The starting design was a 63-residue helical minibinder directed at a cell wall hydrolase from Bacteroidota. Every structure and binding effect described here was inferred by computation, and none was observed in an experiment.

Target sequence: MATLFGTACIVAACGTGWFVTKDYAENKECLAMNIYHEARGESIEGQYAVAHVTMNRVSDDRWDNNICDVVYQPKQFSWTHTILDHTPKDKKAWAIANEVARATLDGRVSDNTSNSTHYHAEYVNPFWTDDYEEVKQIGIHIFYR

Starting binder: QTLEELRAFARALPAAARRYARERGEDPDQAEKELRIYIPFVELFDTLEEAKAFLRKNVPGFQ

This is the structural model for those sequences.
């Protein structure tokens, strides 16, 4: 009884630690990929805003509770479907997107979108804007909750 | 060399932010805290001029 419990705790602790590290790396990559493709031309304030919309969706029952599932959900972010090769080609923009993702996951930067779950570029007129409250504009993006 | 220049620039950012806040009658502790979020990005650039261009784009009034 005690030996089996002790062994199971050691194995579970090692496995849990490995899963936590792997999950963090996968979460950061998925989040950074979305930031890169959606906002790499924006200020870091605008990039944090896109990152926080993604995280706000993860926390909302209307979406999956997993970052990669939210980012790659069909029809949510067009770059996932319209681009055959997702590999970031701008290495400096990719490095910036990764630091934005890391800071967001580590909780070092507060949500600057007031719990927004939607946004669109200022030159687009989506049908859903009447269903949500406009919060603010950051760069080219208008954020809604 | 380039790394040392970027490190020195990053170390000087808090003091510069405090100095500019005082000149404007603003809270120097708050200005230093706000500028600290940009420090990790400074080391991503190859040259000091690129780092300064980044700060000009992202930090109003930086020059």
């Amino acid at each position: 009884m005690a030996t089996l419990f002790g062994t199971a705790c050691i194995v579970a602790a090692c496995g849990t630690g490995w899963f936590v590290t792997k999950d963090y790396a996968e979460n950061k990559e998925c989040l950074a990929m979305n930031i890169y493709h959606e906002a790499r031309g924006e200020s870091i304030e605008g990039q944090y805003a896109v990152a926080h919309v993604t995280m706000n969706r993860v926390s909302d029952d209307r979406w999956d509770n997993n970052i990669c599932d939210v980012v790659y959900q069909p029809k949510q972010f067009s770059w996932t479907h319209t681009i055959l090769d997702h590999t970031p080609k701008d290495k400096k923009a990719w490095a910036i997107a990764n630091e934005v993702a890391r800071a967001t996951l580590d909780g070092r930067v507060s949500d600057n979108t007031s719990n927004s779950t939607h946004y669109h570029a200022e030159y687009v007129n989506p049908f859903w804007t009447d269903d949500y409250e406009e919060v603010k504009q950051i760069g080219i993006h208008i954020f809604y909750r | 060399q380039t790394l040392e220049e970027l490190r020195a620039f990053a170390r000087a950012l808090p003091a510069a932010a405090r100095r500019y806040a005082r000149e404007r009658g603003e809270d120097p502790d708050q200005a230093e805290k706000e500028l600290r979020i940009y420090i990790p990005f400074v080391e991503l650039f190859d040259t000091l001029e690129e780092a300064k261009a980044f700060l000009r784009k992202n930090v109003p009034g930086f020059q």

The binder met the target with its second and third helices and the loop between them. Binder F41 lay against target I44, I96, E99 and V100, while binder Y38 and F54 also touched I44. Binder P40 rested on target E99, L44 on A95 and I96, and F45 on I96. Around this largely nonpolar patch, binder D46 and E50 formed salt bridges with target K92, and binder K57 and N58 hydrogen-bonded to the target backbone at G41 and I44, respectively.

Each round made substitutions in the working design, the best binder found up to that point, and was judged against it.

## Round 1: positions 50 and 58

E50->S with N58->D was predicted to be very harmful. On the binder's third helix, E50 had paired with target K92, and N58 had touched S43 and I44. The variant could not be placed reliably on the target. Serine is short and uncharged, and aspartate lacks the hydrogen-bond donor of asparagine, so either could have been responsible.

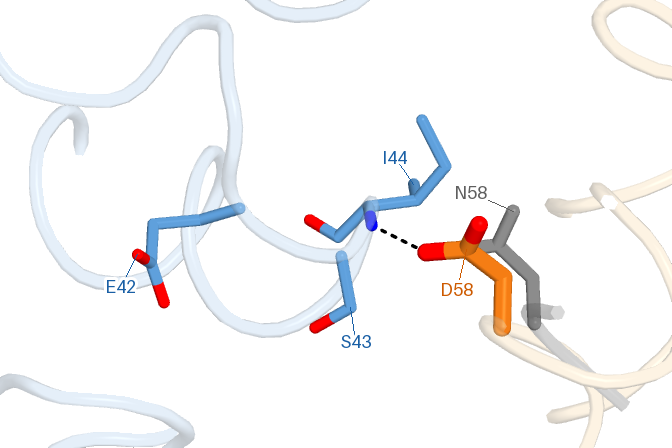
N58->D beside target E42, S43 and I44, with the old side chain in gray, the new one in orange and target residues in blue. Here and below, any dashes link polar atoms that lie close in one sampled model; the text follows the consensus of the predictions, so the two can differ.

## Round 2: positions 40 and 45

With P40->K and F45->Y, predicted affinity was much lower. Binder P40 in the second helix had met target E99, and F45 in the loop had met I96. Lysine might seem a natural partner for E99, but no dependable complex emerged, and its effect could not be separated from that of the new tyrosine hydroxyl.

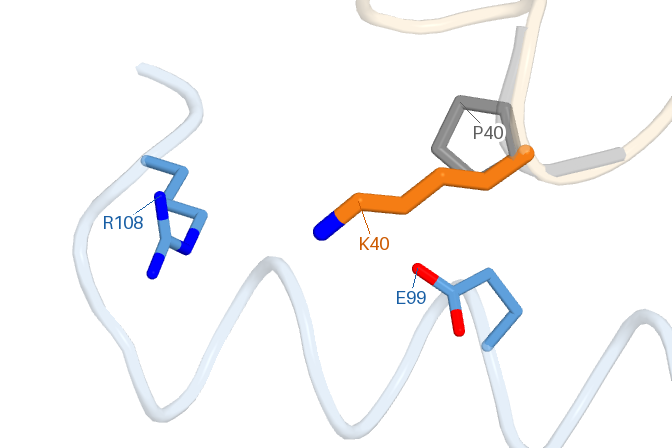
P40->K with target E99 and R108.

## Round 3: positions 50 and 58

The combination of E50->L and N58->S scored far below the working design. Leucine cannot form a salt bridge with target K92, and serine has less reach than the asparagine that bonded to the I44 backbone. The binder's position became uncertain.

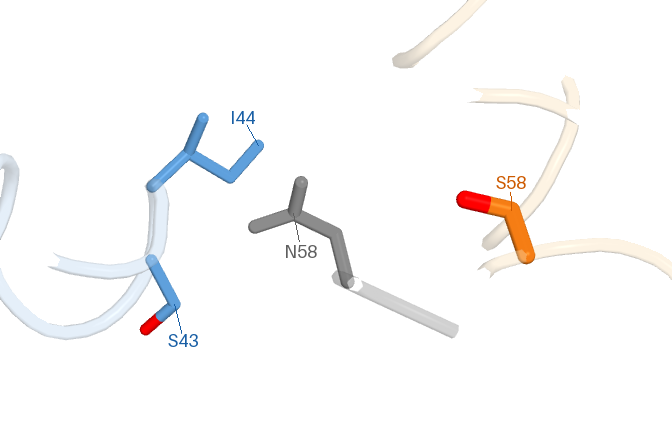
N58->S near target S43 and I44, with the variant overlaid on the earlier pose.

## Round 4: position 9

F9->Y was predicted to be harmful. Neither residue at this position in the binder's first helix made lasting contact with the target, so the contacts offered no explanation.

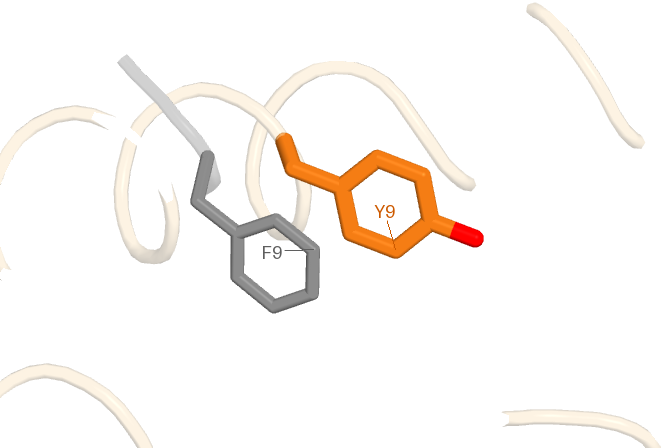
F9->Y with the old binder overlaid on the new pose and no target residue near enough to show.

## Round 5: position 41

Predicted affinity fell sharply with F41->H. The phenylalanine had sat in the middle of the interface, among target I44, I96, E99 and V100, and the histidine variant found no well-defined placement. Histidine keeps a flat ring but adds polar nitrogens, which probably suited these mostly hydrocarbon surroundings poorly.

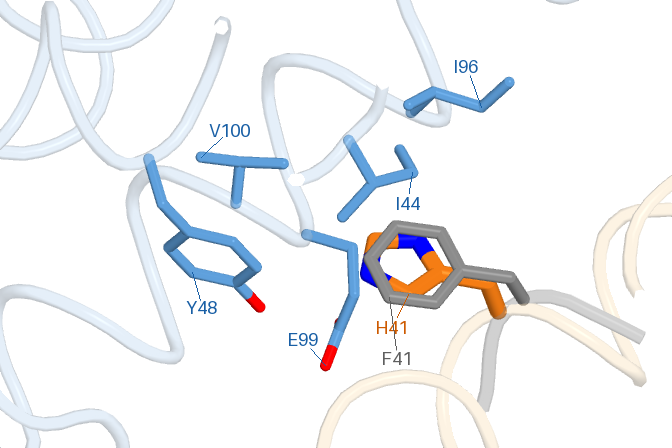
F41->H among target I44, Y48, I96, E99 and V100.

## Round 6: position 58

N58->L on its own scored far below the working design. Leucine is close to asparagine in size, but its side chain cannot hydrogen-bond. The model no longer settled on a binding mode, suggesting that the amide mattered beside target S43 and the exposed backbone of I44.

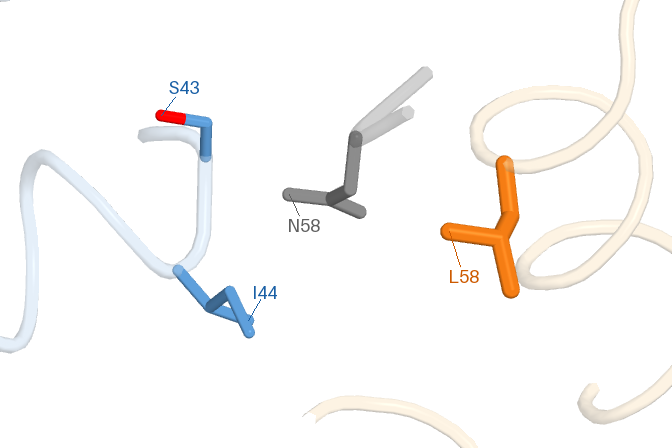
N58->L near target S43 and I44, with the variant overlaid on the earlier pose.

## Round 7: position 50

E50->K was predicted to do great harm. It put a positive charge where glutamate had paired with the positive K92 of the target, and the docking became unreliable. Loss of that attraction, perhaps compounded by repulsion, was the likely cause.

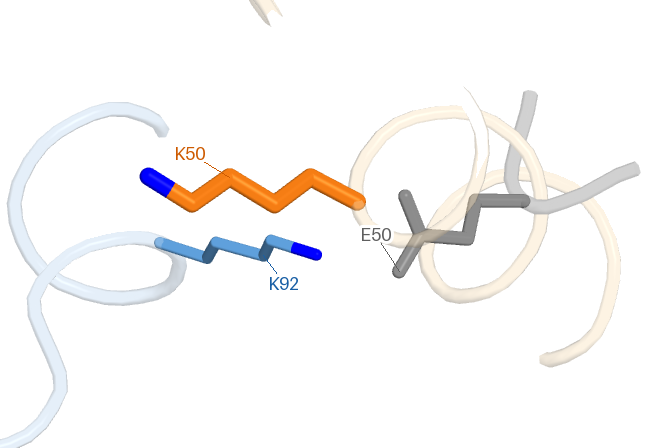
E50->K facing target K92, with the variant overlaid on the earlier pose.

## Round 8: positions 50 and 58

Pairing E50->V with N58->L gave much lower predicted affinity. Both polar side chains, the partners of target K92 and the I44 backbone, became hydrocarbons, and no trustworthy complex resulted. N58->L had already been costly alone, so this round said little about valine.

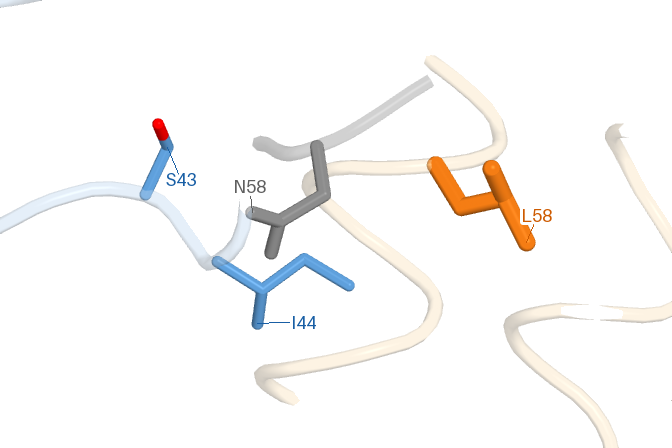
N58->L in the double variant, overlaid on the earlier pose near target S43 and I44.

## Round 9: position 38

Y38->F was predicted to be severely harmful. The tyrosine on the binder's second helix had leaned against target I44, and removing only its hydroxyl left the binding mode in doubt. That group had no identified hydrogen bond to the target, so the contacts did not account for the loss.

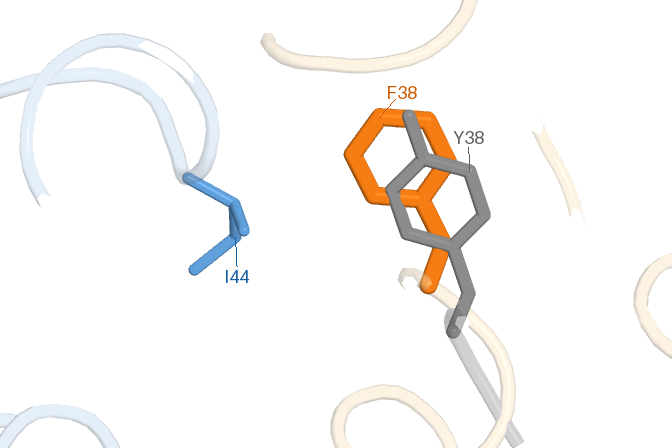
Y38->F beside target I44.

## Round 10: position 57

K57->I scored well below the working design, by a large margin. The lysine on the binder's third helix had hydrogen-bonded to the backbone of target G41. Isoleucine has neither the reach nor the amino group for that, which may be why the variant could not be docked with any certainty.

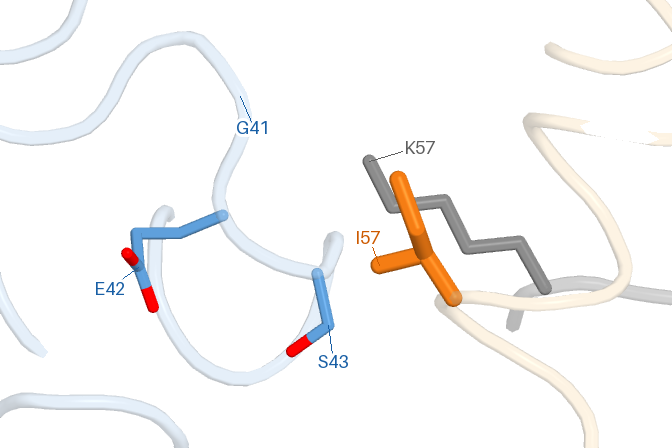
K57->I near target G41, E42 and S43.

## Round 11: positions 45 and 46

Together, F45->P and D46->S lowered predicted affinity greatly. These binder loop residues had touched target I96 and paired with K92, respectively, and the variant had no clear resting place. An aromatic ring and a charge disappeared while proline constrained the loop, so no single cause could be singled out.

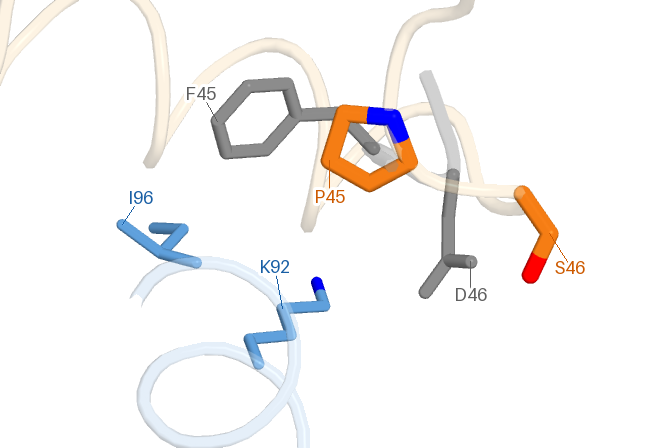
F45->P and D46->S near target K92 and I96, with the variant overlaid on the earlier pose.

## Round 12: position 57

K57->Q was predicted to be harmful, though less so than isoleucine. Glutamine can donate a hydrogen bond, as lysine had to target G41, but its complex was also uncertain. Both results at this position suggested that lysine's length or charge counted.

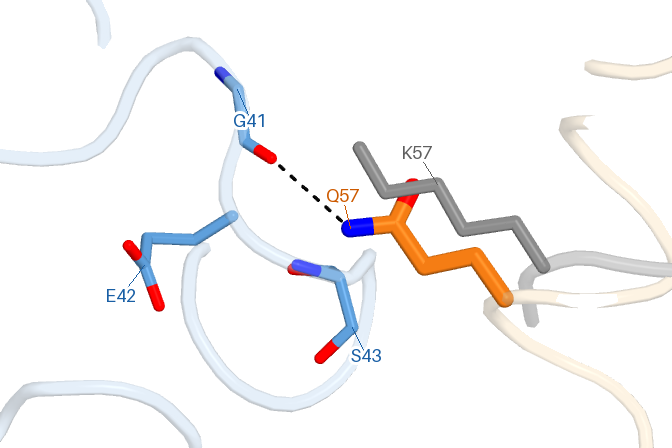
K57->Q near target G41, E42 and S43.

## Round 13: positions 41 and 44

The variant carrying F41->Y and L44->K scored far below the working design. These second-helix residues had together covered target I44, A95, I96, E99 and V100. Bringing a hydroxyl and a charge onto that patch may have been costly, but without a credible complex their roles remained unresolved.

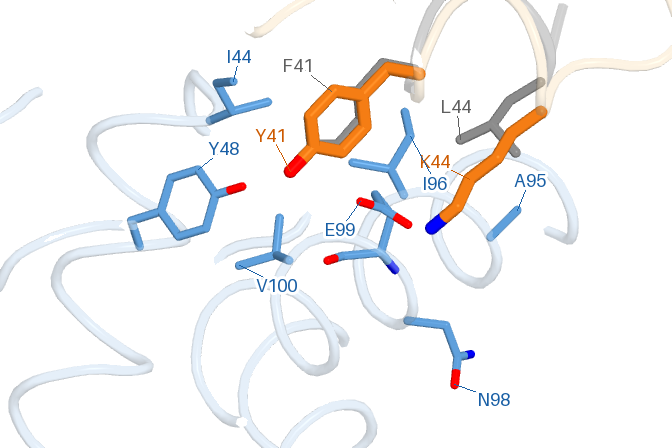
F41->Y and L44->K near target I44, A95, I96, E99 and V100, with the variant overlaid on the earlier pose.

## Round 14: positions 11 and 41

R11->K with F41->L was predicted to be very helpful, and this variant became the working design. Position 11, on the binder's first helix, had no persistent target contact before or after. L41 kept the contacts with target I44, I96 and E99 but gave up V100. Binder I37 now reached E99 and V100, and binder E34 reached V109, while the salt bridge from binder D46 to target K92 was lost.

Leucine is nonpolar, unlike histidine or the tip of tyrosine, and smaller than phenylalanine. It may have let the second helix settle against more of the target. Neither substitution was tested alone, however, so the gain belonged to the pair.

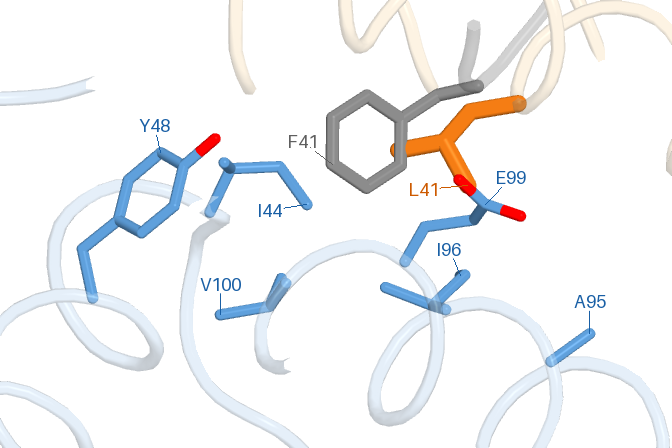
F41->L among target I44, Y48, A95, I96, E99 and V100.

## Round 15: positions 30 and 44

Q30->E with L44->H led to much lower predicted affinity. In the new working design, Q30 on the second helix hydrogen-bonded to the backbone of target R108, and L44 touched A95. The variant was not convincingly positioned. Glutamate lacks the amide donor, and histidine is a polar neighbor for alanine, so both were possible causes.

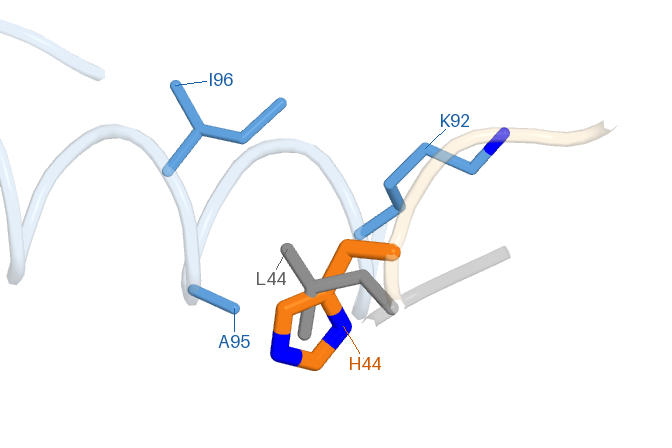
L44->H near target K92, A95 and I96.

## Round 16: positions 30 and 44

Q30->M and L44->N were jointly predicted to be very harmful. Methionine offered no comparable hydrogen bond to target R108, asparagine put a polar group by A95, and the placement was again doubtful. Every polar replacement of binder L44 had fared badly, though always alongside another substitution.

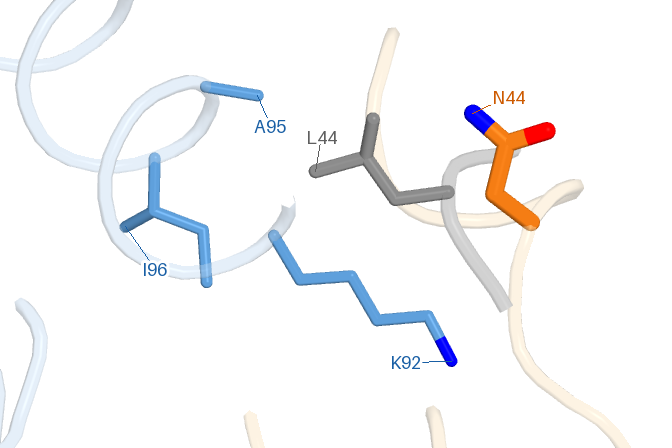
L44->N near target K92, A95 and I96, with the variant overlaid on the earlier pose.

## Round 17: position 17

A17->G scored above the working design and was carried forward with R11->K and F41->L. Neither alanine nor glycine here, in the binder's first helix, stayed in touch with the target. Glycine usually destabilizes helices, and direct contacts did not explain the gain.

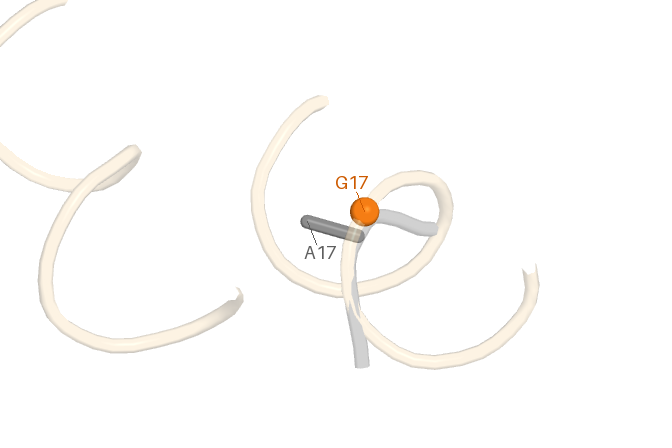
A17->G, with no target residue near enough to show.

## Round 18: position 30

Predicted affinity was lower with Q30->E alone. The hydrogen bond to the backbone of target R108 gave way to bonds with S110, including its backbone. Binder I37 also gained contact with target I44, and binder P40 with E99. These additions evidently did not compensate, perhaps because glutamate cannot donate a hydrogen bond as glutamine does. The loss was milder than in round 15, hinting that L44->H had contributed there, although the working design had since changed.

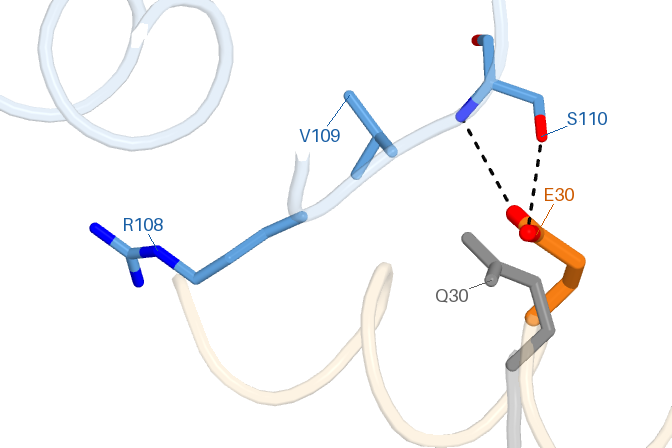
Q30->E beside target R108, V109 and S110.

## The resulting design

The best design came from round 17. It carried R11->K, A17->G and F41->L, scored far above the start and had a confidently modelled interface. In that model, binder D46 again paired with target K92, F45 lay against K92, and K33 touched R108.

Final binder: QTLEELRAFAKALPAAGRRYARERGEDPDQAEKELRIYIPLVELFDTLEEAKAFLRKNVPGFQ

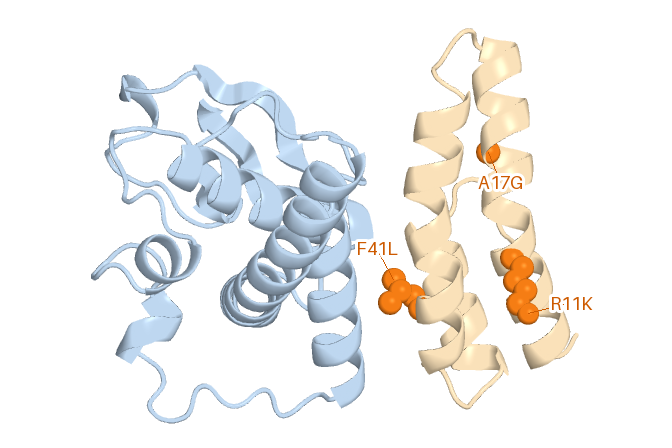
The final complex, with the target in pale blue, the binder in pale orange and the side chains that differ from the start as orange spheres.

The predictions favored nonpolar cover for target I44, A95, I96 and V100, supplied by binder I37, L41, L44 and F54, along with Y38, whose hydroxyl was worth keeping. Leucine at 41 was part of the largest gain, with R11->K as its companion.

Around that core, they favored specific polar partners: acidic E50 for target K92, probably aided by D46, and lysine at 57, asparagine at 58 and glutamine at 30 for the target backbone at G41, I44 and R108. They argued against polar groups at 41 and probably 44, against reversing the charge at 50, and against replacing those backbone partners, even with side chains of similar size or polarity.